The target was a bacterial protein annotated as transcription-repair coupling factor, possibly a single domain of it.

Target sequence: MLVHTVLFWLKEDLDEAQKADFRKGVESLQKIDSAEAVYVGTASATPDRPVIDSSYDICLTVILKDIPSHDAYQADPIHQEFIGKYKDFWETVKIYDAD

Starting minibinder, 73 residues: VYVEGISIDGDRVTVVLRYPGEDGREDEYAPITYPSLDAARRGLEALARLVRARAEAPNLTPEERRNYERQEV

Predicted structure:
């Protein structure tokens, strides 16, 4: 199992409609057949503690069987459509891949 | 990674990837189905970028690395 975690920081100049559109775009990645599961969320209401980084706007978690599934996810036409529409919406991303 | 095969059924194109096994392990396969030949072309280009990035990661400039990383979400 490979866990692909992506944290998005969106551009400050996006309005609420653009942020909602972006979230729907990230959720569309759930249709990618090579992923076992896709979870999309925002910072939860857990108590604020110094070790918690809640500064991101969107957290994407993708559960993948293996490296071949990861490559198929990245090359999926749905993924390419997402990149094409939304790559300019974020200022910064951070990615953690663990297996 | 290898392209094991490409099949075409109407407008749909399926590309089958093969990952050779090592240390006695079997090969692994990953099929990707595209809605058109043009989509398959773009998908293979994305795969080529992934393979290149794995081979060349130590040699990327900071700008090249940031541009690559924007596409790997």

The site centred on a mostly helical stretch of the target, from Pro68 to Phe82, and on nearby strand residues such as His4 and Val93. The binder met it with strands 2 and 3, helix 1 and its C-terminal tail. All structures here, and all gains, losses and neutral effects, were computational estimates rather than measurements. Each round mutated the incumbent, meaning the best binder so far.

## Round 1: Ala39Tyr

Ala39, in binder helix 1, had no stable contact with the target. Versus the starting design, Ala39Tyr was predicted to bind better, and it became the incumbent. The tyrosine lay against target Asp76, Pro77 and Ile78 and hydrogen-bonded to Asp76. Its longer reach probably outweighed the contacts lost by binder Tyr34 and Pro35.

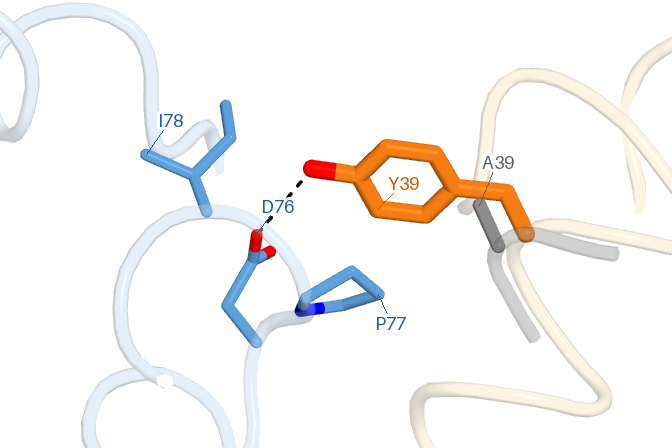
Ala39Tyr with the old binder laid onto the new pose, showing the old side chain in gray, the new one in orange and target Asp76, Pro77 and Ile78 in blue. Only one of the repeated predictions is pictured each time, with dashes for its possible hydrogen bonds; the description keeps to bonds found in a majority of the models.

## Round 2: Ile32Glu

Ile32, in strand 3, rested on target Ala72. The binding call for Ile32Glu was greatly weakened relative to the incumbent in the prediction, and the mutation was dropped. No reliable bound arrangement emerged, perhaps because a carboxylate is costly to bury against a methyl group.

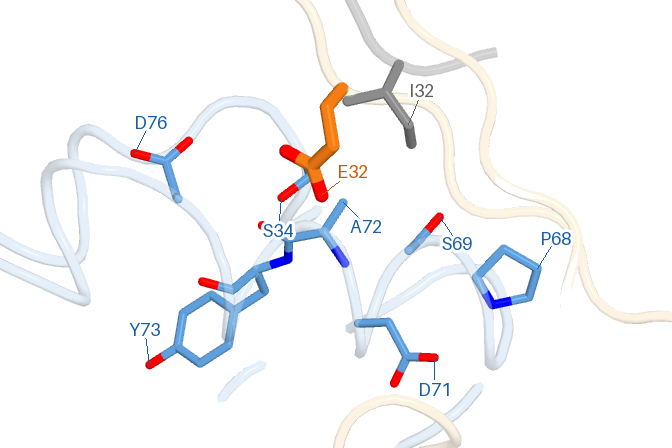
Ile32Glu laid onto the earlier pose, near target Pro68, Asp71, Ala72 and Asp76.

## Round 3: Arg49Phe

Arg49, in helix 1, only grazed target Gln80. The model suggested that Arg49Phe left affinity lower than before, so arginine stayed. The phenylalanine found no lasting partner, and contacts shifted elsewhere, with binder Tyr39 letting go of target Asp76 while Tyr34 regained target Pro77. These mixed changes did not clearly explain the loss.

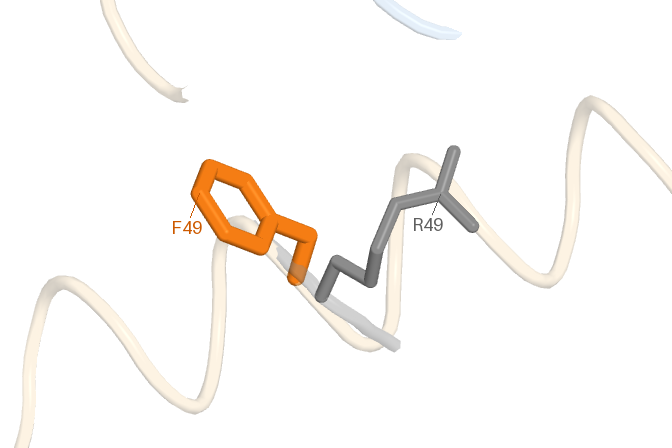
Arg49Phe with the old binder laid onto the new pose and no target residue close enough to draw.

## Round 4: Leu17Lys/Ala46Leu/Glu72Arg

Leu17 in strand 2 brushed target Pro68, Ala46 in helix 1 sat against target Ala75 and Gln80, and Glu72 in the tail skimmed target His70, Gln74 and Ile95. Together, the mutations were expected to weaken the complex severely, and none was kept. The variant could not be placed with confidence. Lysine may have disturbed the binder's core, but no single mutation could be blamed.

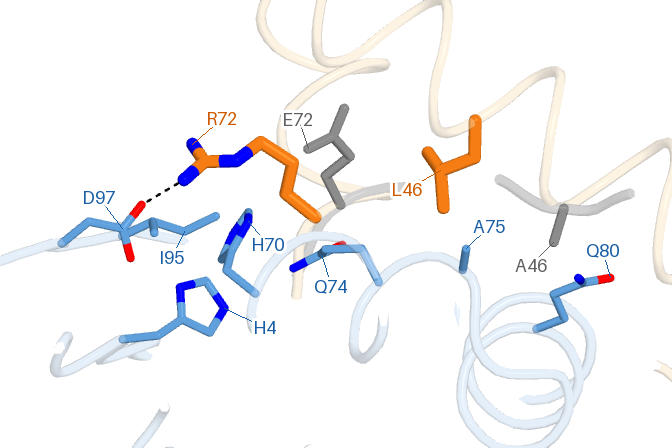
Glu72Arg and Ala46Leu, with target residues including His70, Gln74, Ala75 and Gln80.

## Round 5: Arg66Gln

Arg66, in helix 2, made no persistent target contact. With Arg66Gln, predicted affinity stayed where it was, and the incumbent stood. Glutamine did not engage the target either, which likely explained the indifference.

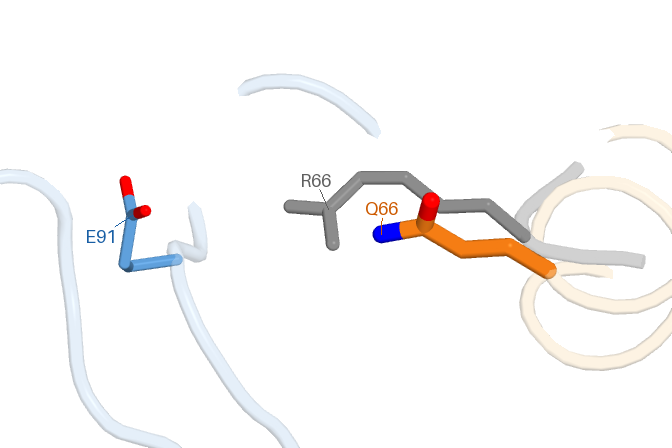
Arg66Gln, with target Glu91.

## Round 6: Ala30Val/Thr33Pro/Glu72Leu

In strand 3, Ala30 lay on target Pro68 and Thr33 had no regular partner, while Glu72 still skimmed target His70, Gln74 and Ile95. Versus the incumbent, the triple mutant was predicted to bind better, and all three mutations were carried forward.

Leu72 packed against target Gln74 and hydrogen-bonded to it through the backbone. Val30 lightly touched target Pro68 and Ala72, as Pro33 did target Pro77. Binder Tyr34 and Pro35 recovered their original contacts, while Tyr39 lost target Asp76 and Arg42 lost target Pro77. Better seating of the strand and tail was a plausible cause, though the credit could not be divided.

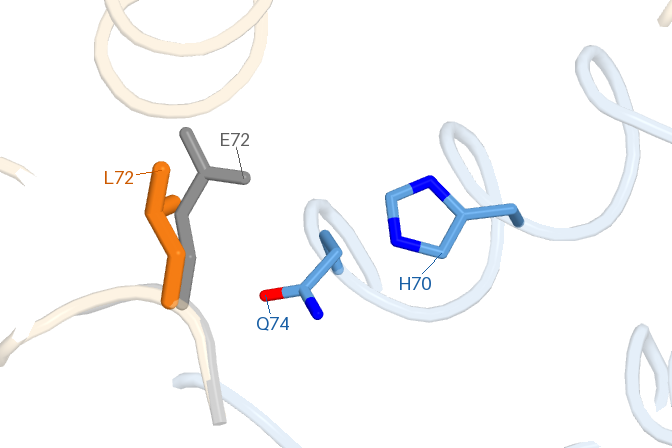
Glu72Leu, with target His70 and Gln74.

## Round 7: Arg42Pro/Leu72Asp

Arg42, in helix 1, packed against and hydrogen-bonded to target Gln80, and Leu72 held target Gln74. Computed binding for the pair came out far weaker than the incumbent's, and both were discarded. No dependable complex was found. Proline could have disrupted the helix and aspartate could have removed nonpolar packing, but the effects were not separated.

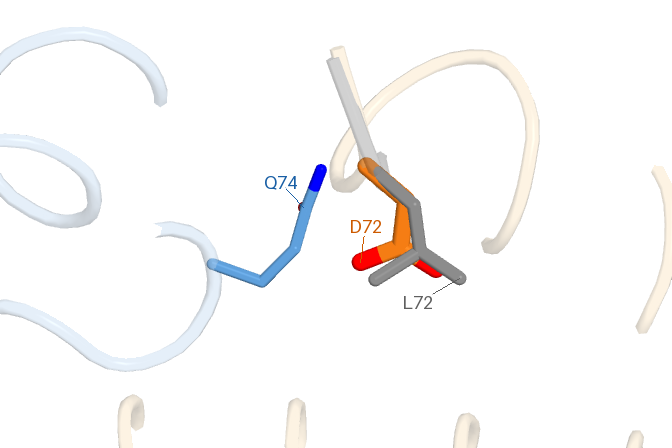
Leu72Asp, with target Gln74.

## Round 8: Leu37Val/Ala46Ile

In helix 1, Leu37 had no settled contact, and Ala46 now only just reached target Gln74 and Ala75. The model suggested that Leu37Val/Ala46Ile left affinity higher than before, and the variant became the incumbent. Ile46 pressed against target Gln74, Ala75 and Gln80, while Val37 remained unengaged. Fuller packing at position 46 was the likelier cause, although neither mutation was tried alone.

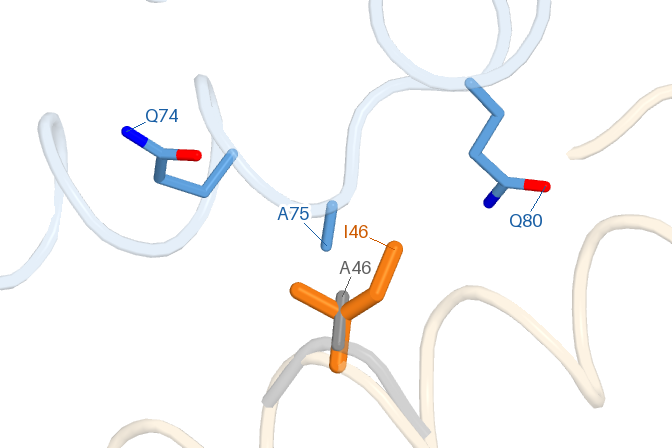
Ala46Ile, with target Gln74, Ala75 and Gln80.

## Round 9: Gln71Glu

Gln71, in the tail, made glancing contact with target Gln74, His79 and Ile83. Gln71Glu was expected to leave the strength of the complex about unchanged and was not adopted. Glutamate packed against target Ile83 and formed a salt bridge with target Lys87. Such a pair may gain little when water already solvates both charges well.

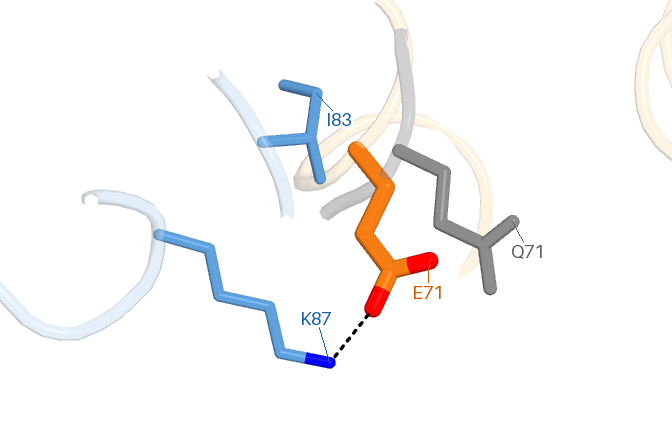
Gln71Glu, with target Ile83 and Lys87.

## Round 10: Val51Ala

Val51, in helix 1, had no consistent target partner. With Val51Ala, modelled affinity held about level, and valine was retained. Alanine also made no lasting contact, suggesting that this side chain mattered little to the interface.

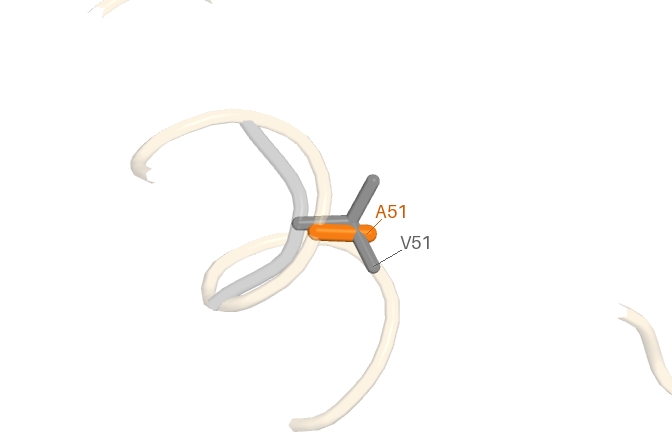
Val51Ala, with no target residue near enough to draw.

## Round 11: Val73Ile

The terminal Val73 nestled among target Phe8, Phe82, Trp90 and Val93, and its backbone hydrogen-bonded to target His4, Gln74 and His79. Versus the incumbent, Val73Ile was predicted to bind about equally well and was not kept. Isoleucine gained target Val6 and Ile83 but lost Phe82 and the His79 bond, apparently an even trade.

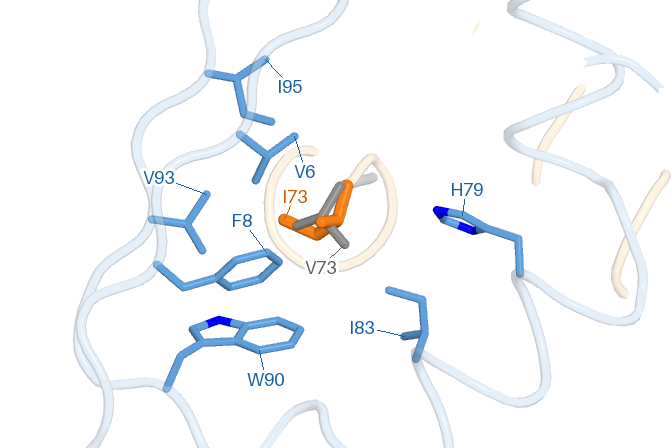
Val73Ile, with target residues including Val6, Phe8, Ile83, Trp90 and Val93.

## Round 12: Leu47Pro

Leu47, in helix 1, leaned on target Asp71 and Ala75. The computed call for Leu47Pro was much weaker binding, so leucine stayed. No trustworthy pose remained. Proline lacks the backbone NH that a helix needs, so it probably distorted helix 1 as well as removing the leucine's packing.

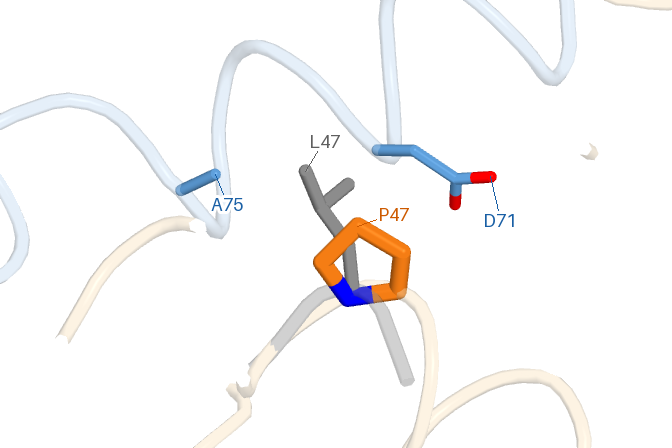
Leu47Pro, with target Asp71 and Ala75.

## Round 13: Gln71Tyr

Gln71 still lay at the edge of target Gln74, His79 and Ile83. The model suggested that Gln71Tyr left affinity about where it was, and the incumbent remained. The ring rested on target Ile83, a contact that seemed to add as little as it had with glutamate.

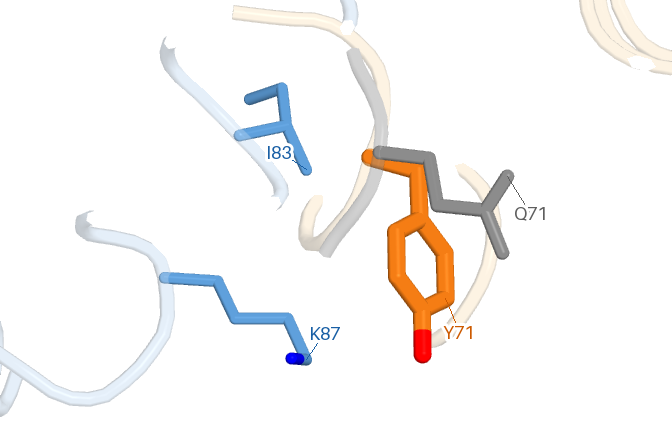
Gln71Tyr, with target Ile83 and Lys87.

## Round 14: Gly43His

Gly43, in helix 1, faintly touched target Ala75 and Gln80. Gly43His was expected to weaken the complex greatly and was rejected. The variant had no convincing placement. Glycine probably let the helix approach the target so closely that an imidazole ring had no room.

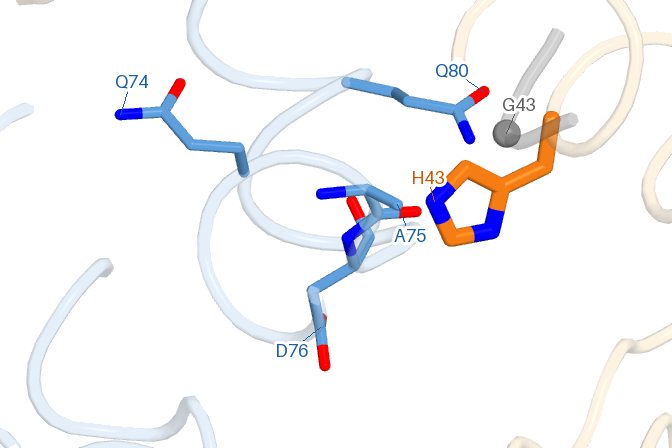
Gly43His laid onto the earlier pose, with target Gln74, Ala75, Asp76 and Gln80.

## Round 15: Leu50Asp

Leu50, in helix 1, packed against target Asp71 and Gln74. With Leu50Asp, predicted affinity fell sharply, and leucine was kept. The aspartate lost that packing and sat close to target Asp71, so charge repulsion likely compounded the loss of nonpolar contact.

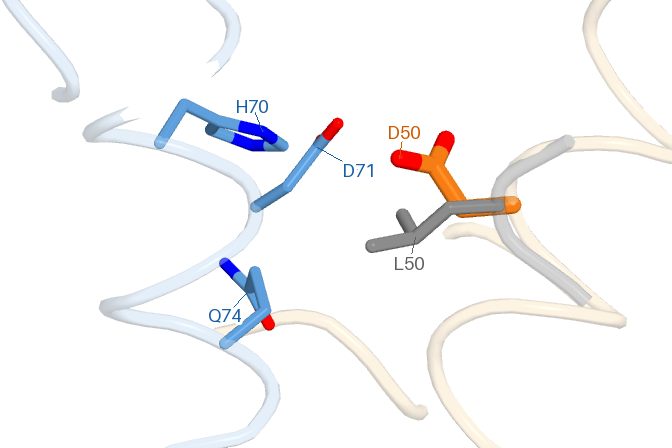
Leu50Asp, with target His70, Asp71 and Gln74.

## Round 16: Val73His

Val73 still sat among target Phe8, Phe82, Trp90 and Val93. Versus the incumbent, Val73His was predicted to bind better, and it was carried forward. Histidine kept the backbone bonds to target His4 and Gln74 and packed against Ile83, Trp90 and Val93, giving up both phenylalanines and the His79 bond. Its ring may have suited the surface beside target Trp90, but the contacts did not explain its advantage over isoleucine.

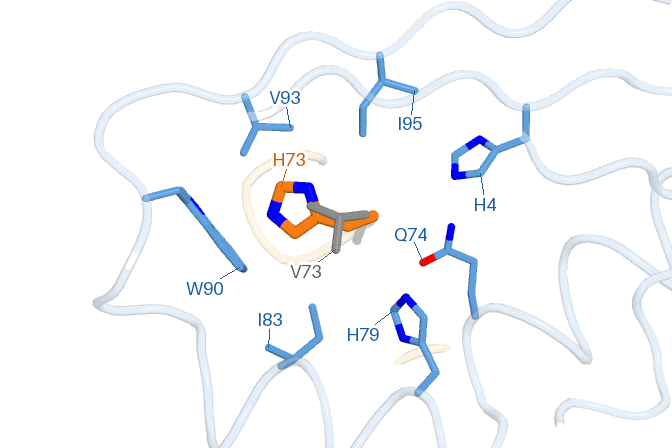
Val73His, with target residues including His4, Gln74, Ile83, Trp90 and Val93.

## Round 17: Gln71Glu

With His73 in place, binder Gln71 grazed only target Ile83. Computed binding for Gln71Glu was essentially unchanged relative to the incumbent, and glutamine stayed. This time glutamate merely brushed target Gln74, His79 and Ile83 and formed no salt bridge, consistent with a peripheral position.

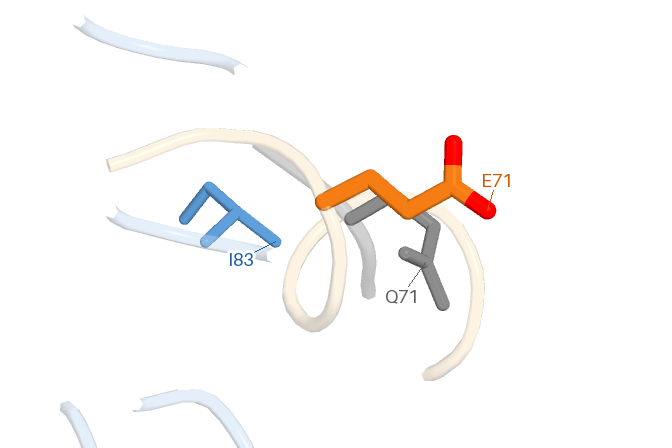
Gln71Glu, with target Ile83.

## The best design and what the predictions favored

The best design came from round 16 and carried Ala30Val/Thr33Pro/Leu37Val/Ala39Tyr/Ala46Ile/Glu72Leu/Val73His. It was predicted to bind far better than the start, with a confidently modelled interface.

Final sequence: VYVEGISIDGDRVTVVLRYPGEDGREDEYVPIPYPSVDYARRGLEILARLVRARAEAPNLTPEERRNYERQLH

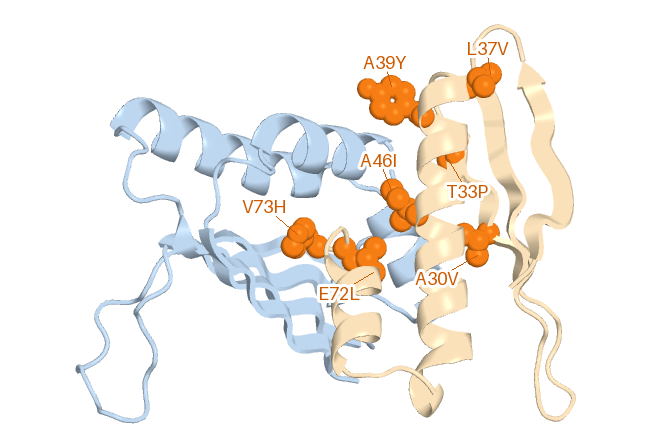
The whole final complex, with the target in pale blue, the binder in pale orange and the side chains that differ from the start as orange spheres.

The predictions favored a nonpolar face on binder helix 1, with Ile46, Leu47 and Leu50 covering target Asp71, Gln74, Ala75 and Gln80, and a glycine at position 43 leaving room for close approach. Target Asp71 also took a salt bridge from binder Arg54 and a hydrogen bond from Tyr19. Alongside, binder Ile32 covered target Ala72, and Tyr34 and Pro35 covered target Pro77.

Two predicted gains came from single mutations, both to polar aromatic side chains. Tyr39 ended up against target Pro77, Gln80 and Glu81, and His73 held the tail against target Ile83, Trp90 and Val93. Ile46 and Leu72 added nonpolar packing but were favored only as parts of combinations. Binder positions 51, 66 and 71 tolerated the substitutions tried without benefit.

The predictions argued most strongly against acidic side chains at binder positions 32 and 50, bulk at 43 and proline at 47, and less severely against phenylalanine at 49.